Engineer: An asparagine on one of the target's helices meets both the framework and CDR3 of this nanobody. The target is a DUF4160 domain-containing protein from Cyanobacteriota, possibly a single domain of it.

Target sequence: MKVLEDLKKNLFVYIYTNDHIPCHVHVFKGRKNDTNQKEVKINIGSEEERPSVVVANPNMKNKDIIDALKLVAANQEMLLRKWQEIHGIQELGD

Starting nanobody: QVQLQESGGGLVQAGGSLRLSCAASGNISSIYLMGWYRQAPGKEREFVAAILGPVDTFYADSVKGRFTISRDNAKNTVYLQMNSLKPEDTAVYYCASIDEEYWGQGTQVTVSS

Predicted structure:
């Protein structure tokens, strides 16, 4: 599910229904294509923890990774809420 | 235009610490956004850390809590303090501008078990 986008940076943020904790998003640069997917997986973090990179595809440029990190950081609270709405796991884990 | 030189690599035992330095020279106006990257033999280059201003730092999950990126603007130098080193941290470490226009030559870090 696409949950956030930054059209000026051409970034699109997804939360997948089959993902597991720790809470993370998949950020894409541009449209998917079969041969050159630009993706970075980012731990959303928490109120006390900045977002961090889990893994980036090799063709994701450094600037795009950083722009993705900044986008996630600016929207951290909303993304955590969306993640919980989609998965419902953190409420049950306590 | 801009030249980046890493230093501070070497051999260290697991659990040890190293501090890498990335000194910038030349027309340095483009180096405010800097990062550290690493590449182990047979693996893809991976993101380690970035510094984007006085409070904006980001890390890879694998180094978070162990590594600290910092900058000394008076010396035009970016640092990577690496604590609690693991054999998995063994790699050539590169500093680079975020736009990837400028890269250092790399410094070897080897962590023995």
């Amino acid at each position: 599910m696409k949950v956030l986008e930054d059209l000026k940076k051409n970034l699109f943020v997804y939360i997948y229904t089959n993902d597991h904790i720790p809470c993370h998003v998949h950020v894409f640069k541009g449209r998917k294509n079969d041969t050159n997917q630009k993706e970075v997986k980012i731990n959303i973090g928490s109120e006390e923890e900045r977002p961090s990179v889990v893994v980036a595809n090799p063709n994701m440029k450094n600037k795009d990774i950083i722009d993705a990190l900044k986008l996630v950081a600016a929207n951290q609270e909303m993304l955590l809420r969306k993640w919980q709405e989609i998965h419902g796991i953190q409420e049950l884990g306590d | 235009q801009v030249q980046l030189q890493e230093s501070g690599g070497g051999l260290v035992q697991a659990g040890g610490s190293l501090r890498l330095s990335c000194a910038a020279s030349g027309n340095i106006s483009s180096i405010y956004l800097m990062g550290w990257y690493r590449q182990a033999p047979g693996k893809e280059r991976e993101f380690v850390a970035a510094i984007l201003g006085p409070v904006d730092t980001f890390y890879a999950d694998s180094v978070k809590g162990r590594f600290t990126i910092s900058r000394d603007n008076a010396k035009n130098t970016v640092y990577l303090q690496m604590n609690s080193l693991k054999p998995e941290d063994t790699a050539v470490y590169y500093c680079a501008s975020i736009d990837e226009e400028y890269w250092g030559q790399g410094t070897q870090v080897t962590v023995s078990s």

What surrounds that asparagine?

Analyst: It is Asn62, numbering sequentially along each chain. Beside it, the target offers a helical face from Lys63 to Ala73, a strand containing Val53 and a loop containing Arg50. All structures and binding effects here are computed, not measured.

Engineer: The start is our working design. Edits always refer to the binder, and the residues they contact to the target. What about threonine 57 to glutamine, tyrosine 59 to leucine and glutamate 100 to arginine?

Analyst: Thr57 grazes Arg50, Tyr59 pairs backbones with Val53, and Glu100 hydrogen-bonds to Asn62. The variant ranks far lower, with no reliable pose. Arginine may be unwelcome near the target's Lys61, though any of the edits could be responsible.

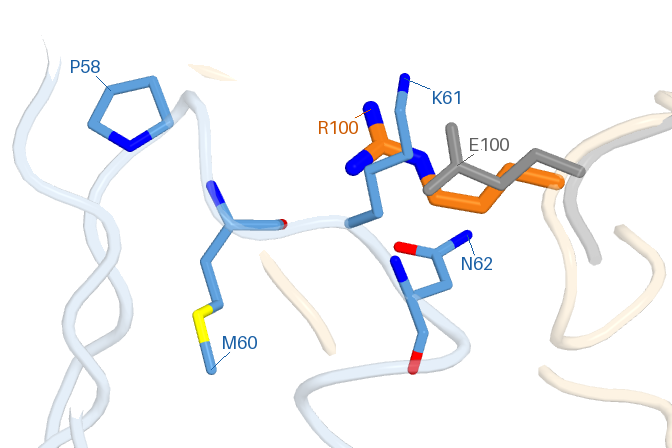
Glutamate 100 to arginine, overlaid on the earlier pose near Lys61 and Asn62, with the old side chain gray, the new orange and the target blue. Dashes in these pictures mark polar contacts in a single prediction; the text follows the consensus of the predictions, so the two can differ.

Engineer: And phenylalanine 58 to tryptophan with tyrosine 59 to asparagine?

Analyst: Phe58 lies against Arg50, Pro51, Leu69, Lys70 and Ala73, next to Tyr59's strand pairing. The pair is expected to hurt badly. No dependable complex emerges, so the two effects cannot be separated.

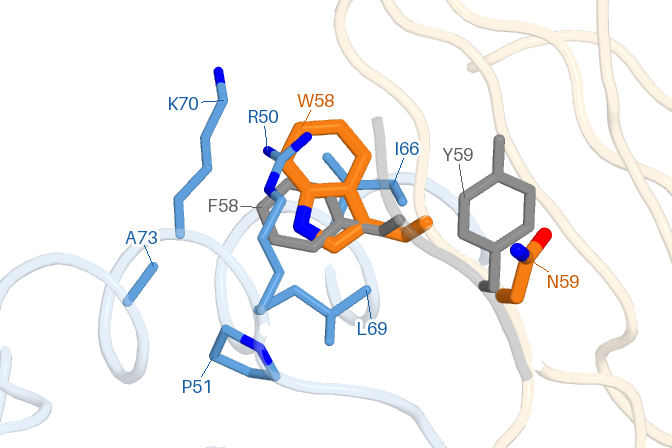
Phenylalanine 58 to tryptophan and tyrosine 59 to asparagine, with Arg50, Leu69 and Lys70.

Engineer: What if phenylalanine 58 to tryptophan comes with isoleucine 28 to threonine?

Analyst: Phe58 fills that patch between loop and helix, while Ile28 in CDR1 has no steady partner. This variant ranks higher and becomes the working design. Trp58 touches Arg50, Leu69, Lys70 and Ala73, the binder's Leu52 lets go of Lys70, and Thr28 stays clear. The broader ring plausibly covers the patch better, though it is not isolated. The previous failure now points toward Asn59 or that combination.

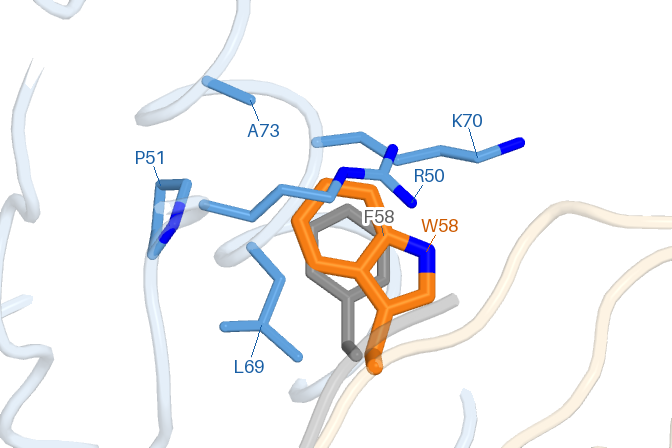
Phenylalanine 58 to tryptophan among Arg50, Pro51, Leu69, Lys70 and Ala73.

Engineer: How about aspartate 56 to glutamate and glutamate 100 to tyrosine?

Analyst: Asp56 forms a salt bridge with Arg50, and Glu100 bonds to Asn62's backbone. Predicted binding diminishes sharply, and the pose becomes uncertain. The first edit preserves charge, so trading an acid for a bulky ring at 100 is the likelier cause.

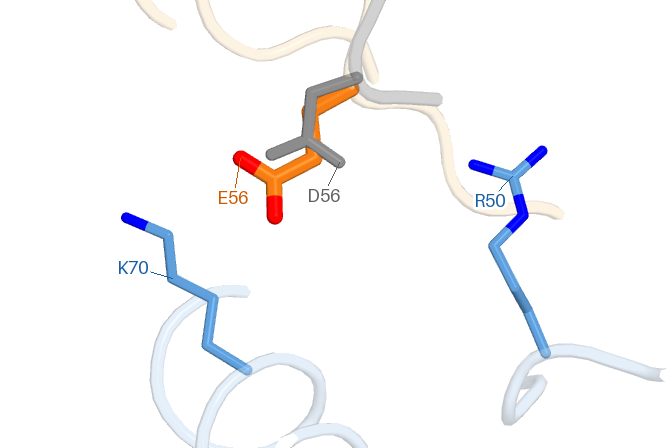
Aspartate 56 to glutamate near Arg50 and Lys70.

Engineer: Threonine 57 to tryptophan and tryptophan 58 to glutamine?

Analyst: Thr57 makes a backbone hydrogen bond to Arg50, and Trp58 covers the patch around Leu69. These edits are predicted to destabilize the complex severely, leaving no settled arrangement. A ring one position over probably cannot replace the lost packing.

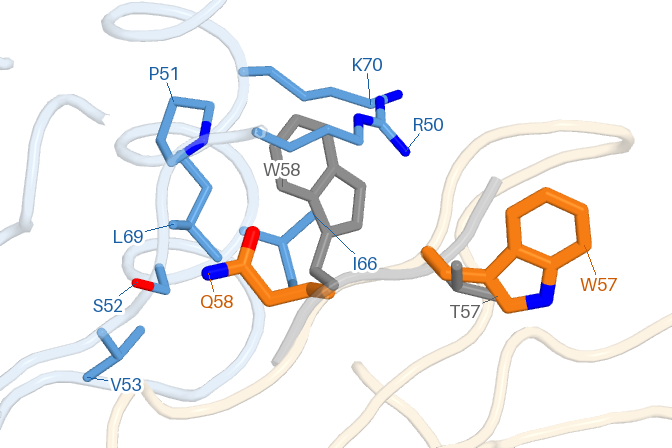
Threonine 57 to tryptophan and tryptophan 58 to glutamine, overlaid on the earlier pose near Arg50 and Leu69.

Engineer: Take aspartate 56 to tyrosine, threonine 57 to glutamine and serine 97 to leucine.

Analyst: Asp56 and Thr57 both hold Arg50, and Ser97 brushes Asn62. The result ranks much lower and has no trustworthy pose. Tyrosine cannot form the salt bridge, and leucine may crowd Asn62.

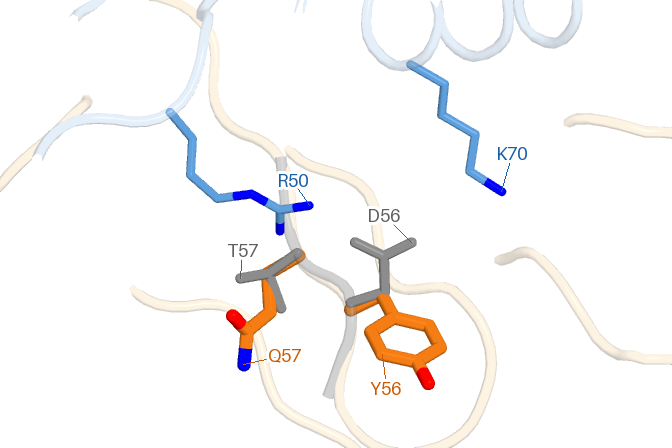
Aspartate 56 to tyrosine and threonine 57 to glutamine, overlaid on the earlier pose near Arg50 and Lys70.

Engineer: What about leucine 33 to aspartate, aspartate 56 to glutamate and glutamate 100 to aspartate?

Analyst: Leu33 has no lasting contact, Asp56 pairs with Arg50, and Glu100 rests on Asn62 and bonds to its backbone. Together they are predicted to boost binding greatly, and all three enter the working design. Glu56 keeps the salt bridge, Asp100 hydrogen-bonds to Asn62, and the binder's Ser97 gains a backbone bond to Asn62. Asp33 finds no steady partner. The shorter acid may let CDR3 settle closer, but credit cannot be divided.

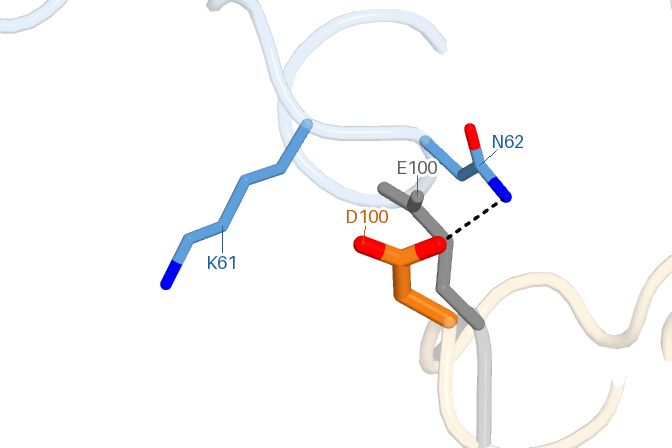
Glutamate 100 to aspartate beside Lys61 and Asn62.

Engineer: And serine 30 to glycine with tyrosine 32 to lysine?

Analyst: Neither CDR1 residue steadily touches the target. The ranking is essentially unchanged, so the working design stays. The replacements make no stable contact either, which probably explains it, although the binder's Trp103 now meets Asn62.

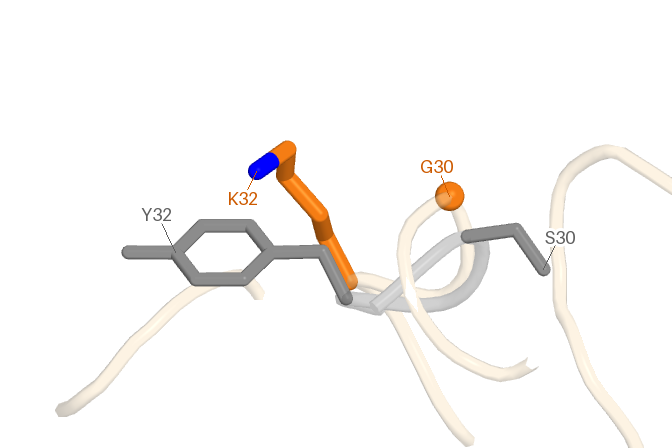
Serine 30 to glycine and tyrosine 32 to lysine, with no target residue close enough to draw.

Engineer: Threonine 57 to leucine, tyrosine 59 to threonine and alanine 96 to glutamine?

Analyst: Thr57 and Tyr59 make backbone bonds to Arg50 and Val53, and Ala96 skims Asn62. This set is expected to hurt considerably. Leu57 keeps its bond and Gln96 gains one to Asn62, but Thr59 loses the strand pairing. The binder's Ser97 also releases Asn62, and its Ile98 leaves Ile66. The gains apparently cannot repay those losses.

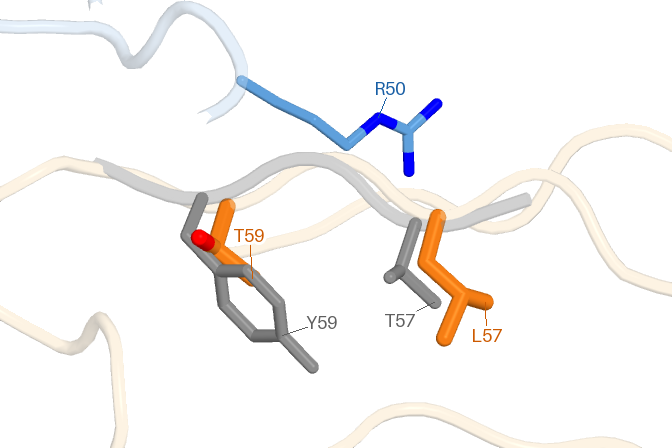
Threonine 57 to leucine and tyrosine 59 to threonine near Arg50.

Engineer: What of threonine 57 to serine, tyrosine 59 to glutamate and aspartate 100 to glutamate?

Analyst: The existing residues bond to Arg50, Val53 and Asn62, respectively. The variant ranks lower. Both CDR2 backbone bonds survive, but Glu100 has no steady contact and the binder's Trp58 loses Lys70. That fits a preference for the shorter acid, without proving it.

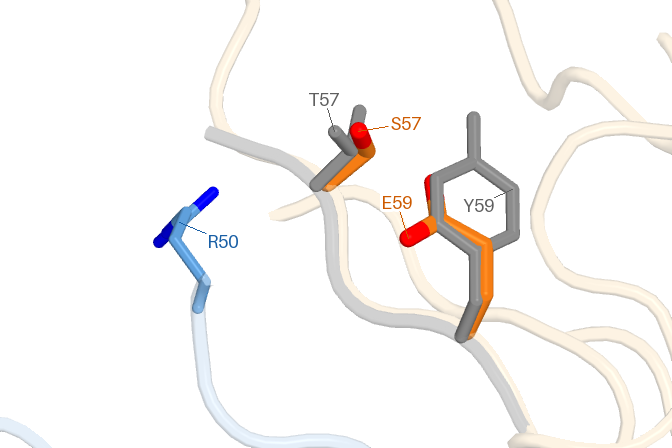
Threonine 57 to serine and tyrosine 59 to glutamate near Arg50.

Engineer: Tyrosine 59 to glycine and aspartate 100 to asparagine?

Analyst: Tyr59 pairs with Val53, and Asp100 bonds to Asn62. A large drop in binding is predicted. Gly59 still pairs, while Asn100 touches Lys61 and bonds to Asn62's backbone, so the contacts explain little. Glycine may loosen the strand, or the lost charge may matter.

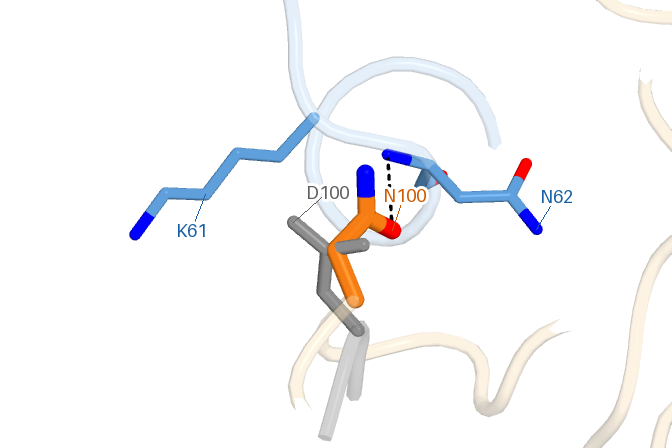
Aspartate 100 to asparagine beside Lys61 and Asn62.

Engineer: Consider tryptophan 58 to leucine, tyrosine 59 to asparagine and serine 97 to tyrosine.

Analyst: Trp58 spans Arg50 to Ala73, Tyr59 pairs with Val53, and Ser97 bonds to Asn62. The variant ranks far lower and cannot be placed with confidence. Leucine may underfill the patch while tyrosine crowds Asn62.

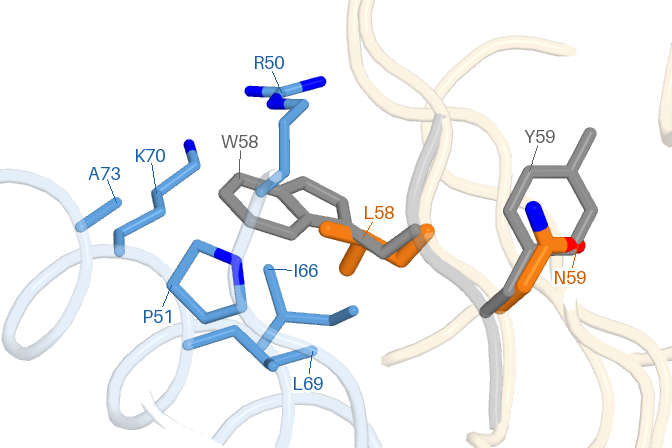
Tryptophan 58 to leucine and tyrosine 59 to asparagine, overlaid on the earlier pose near Arg50, Leu69 and Lys70.

Engineer: How about leucine 52 to arginine, tyrosine 59 to aspartate and isoleucine 98 to phenylalanine?

Analyst: Leu52 and Ile98 both rest on Ile66, Ile98 also packs and pairs backbones with Lys63, and Tyr59 pairs with Val53. The edits are predicted to destabilize the complex. Arg52 retains Ile66, bonds to Lys63's backbone and forms a salt bridge with Asp67, and Asp59 stays paired. But Phe98 disengages, and the binder's Tyr37 and Ser97 lose contacts with Asn62. Displacing CDR3 probably outweighs the new bridge.

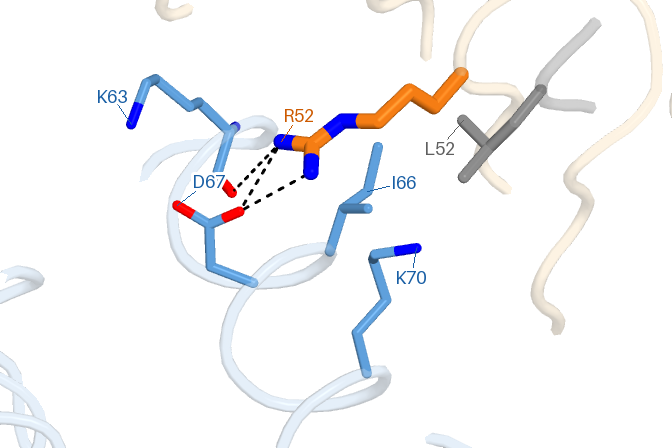
Leucine 52 to arginine with Lys63, Ile66, Asp67 and Lys70.

Engineer: And tyrosine 59 to asparagine with isoleucine 98 to valine?

Analyst: Tyr59 bonds to Val53, and Ile98 holds Lys63 and Ile66. The pair is expected to hurt. Asn59 keeps its pairing and Val98 still packs, but the backbone bond to Lys63 goes, as does the bond from the binder's Ser97 to Asn62. Isoleucine's extra carbon may help position the loop.

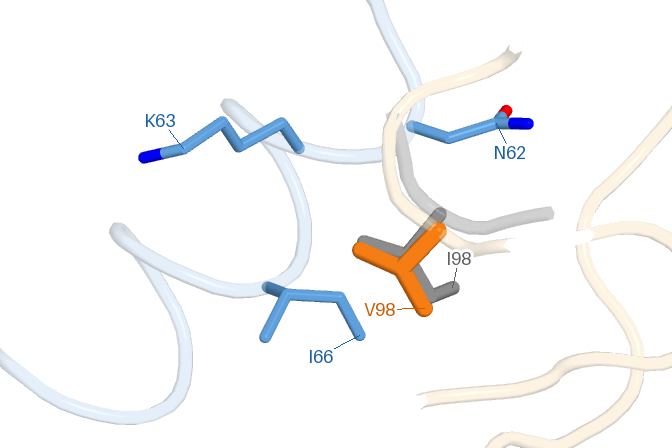
Isoleucine 98 to valine near Asn62, Lys63 and Ile66.

Engineer: Threonine 57 to leucine, serine 97 to valine and aspartate 100 to alanine?

Analyst: Thr57 bonds to Arg50, and the other two to Asn62. This combination is predicted to diminish binding substantially. Leu57 preserves its backbone bond, but Val97 and Ala100 make no steady contact. Depriving Asn62 of polar partners is the likely cost.

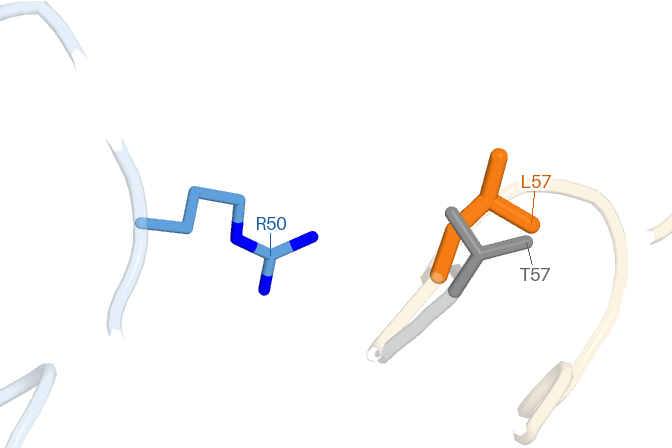
Threonine 57 to leucine beside Arg50.

Engineer: What about tryptophan 58 to phenylalanine, tyrosine 59 to glutamate and alanine 96 to tyrosine?

Analyst: Trp58 joins loop to helix, Tyr59 pairs with Val53, and Ala96 just reaches Asn62. The variant ranks much lower. Phe58 touches only Leu69 and Ala73, Glu59 stays paired, and Tyr96 leans on Asn62. The binder's Ser97 and Lys64 lose bonds to Asn62 and Ser52. Phenylalanine reaches further in the starting design, so the accompanying edits probably contribute.

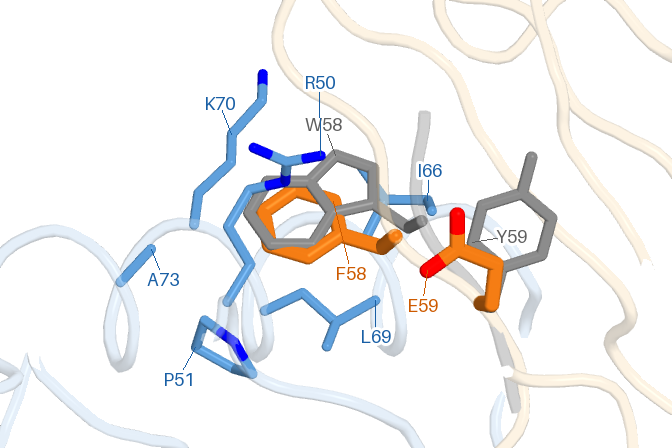
Tryptophan 58 to phenylalanine and tyrosine 59 to glutamate near Arg50, Leu69 and Ala73.

Engineer: Tyrosine 59 to lysine, alanine 96 to asparagine and aspartate 100 to leucine?

Analyst: Tyr59 pairs with Val53, while Ala96 grazes Asn62 and Asp100 bonds to it. Marked destabilization is predicted. Lys59 keeps the pairing and Asn96 bonds to Asn62, but Leu100 disengages and the binder's Ser97 loses its bond. A new partner for Asn62 seems a poor substitute for the existing ones.

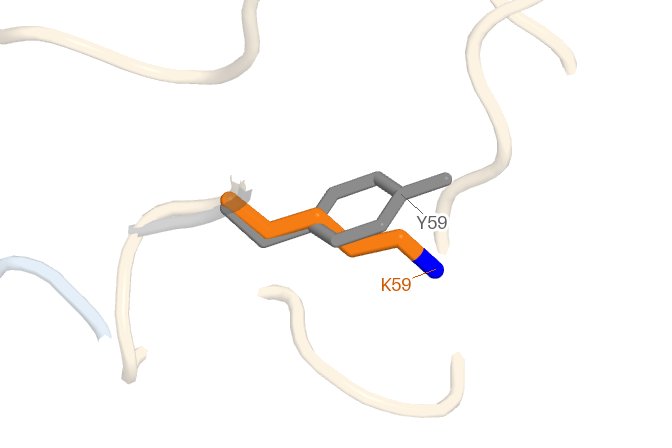
Tyrosine 59 to lysine, with no target residue close enough to draw.

Engineer: And leucine 52 to isoleucine, tryptophan 58 to threonine and isoleucine 98 to phenylalanine?

Analyst: All three existing residues pack on the helix, Leu52 and Ile98 at Ile66, and Trp58 around Leu69. The variant ranks far lower, without a credible pose. Threonine is probably too small for the patch, and Phe98 already looks like a poor fit.

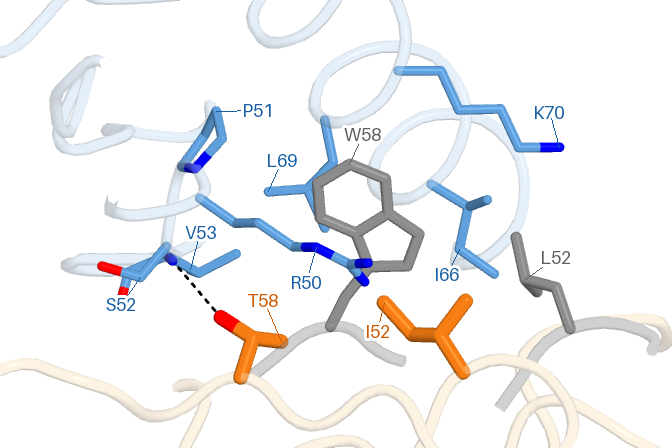
Leucine 52 to isoleucine and tryptophan 58 to threonine, overlaid on the earlier pose near Ile66, Leu69 and Lys70.

Engineer: How about tryptophan 58 to tyrosine, alanine 96 to histidine and isoleucine 98 to tryptophan?

Analyst: Trp58 covers its patch, Ala96 brushes Asn62, and Ile98 grips Lys63 and Ile66. These edits are expected to hurt greatly. Tyr58 keeps the patch except Lys70, which gains a salt bridge from the binder's Asp33. His96 packs on Asn62, but Trp98 only skims Lys63, and the binder's Ser97 loses its bond to Asn62. Bulk in CDR3 probably pushes the loop away.

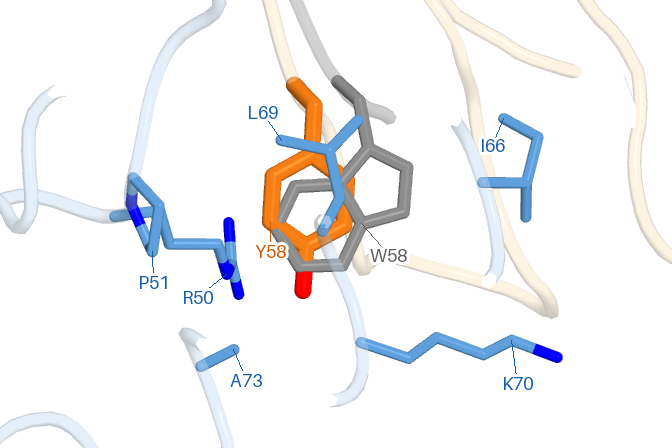
Tryptophan 58 to tyrosine among Arg50, Pro51, Leu69, Lys70 and Ala73.

Engineer: Which design comes out best?

Analyst: The one carrying isoleucine 28 to threonine, leucine 33 to aspartate, aspartate 56 to glutamate, phenylalanine 58 to tryptophan and glutamate 100 to aspartate. It ranks far above the start, with a confidently predicted interface.

Final sequence: QVQLQESGGGLVQAGGSLRLSCAASGNTSSIYDMGWYRQAPGKEREFVAAILGPVETWYADSVKGRFTISRDNAKNTVYLQMNSLKPEDTAVYYCASIDDEYWGQGTQVTVSS

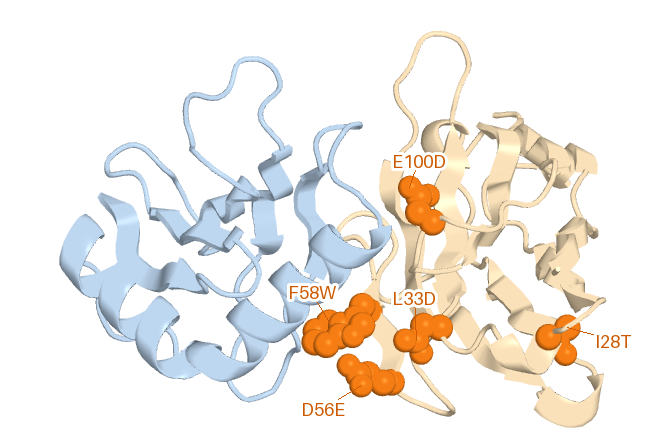
The final complex, with the target pale blue, the binder pale orange and the side chains that differ from the start as orange spheres.

Engineer: So what does this target want from a binder?

Analyst: The predictions favor a large aromatic at binder position 58, tryptophan in the best design, between the target's Arg50 loop and Leu69 helix, and an acid at 56 for Arg50. The target's Asn62 suits compact polar partners, the binder's Ser97 and Asp100, alongside framework Tyr37. Its Lys63 and Ile66 suit isoleucine at 98, with the binder's Leu52 also on Ile66. Along the target's strand, the binder's Tyr59 and Asp61 pair backbones with Val53, while its Lys64 bonds to Ser52 and Glu49.

The predictions disfavor enlarging positions 96 to 98, removing the acid at 100, shrinking 58 or replacing Tyr59, even when its backbone bond survives. Every variant combines edits, so these preferences are inferences from patterns.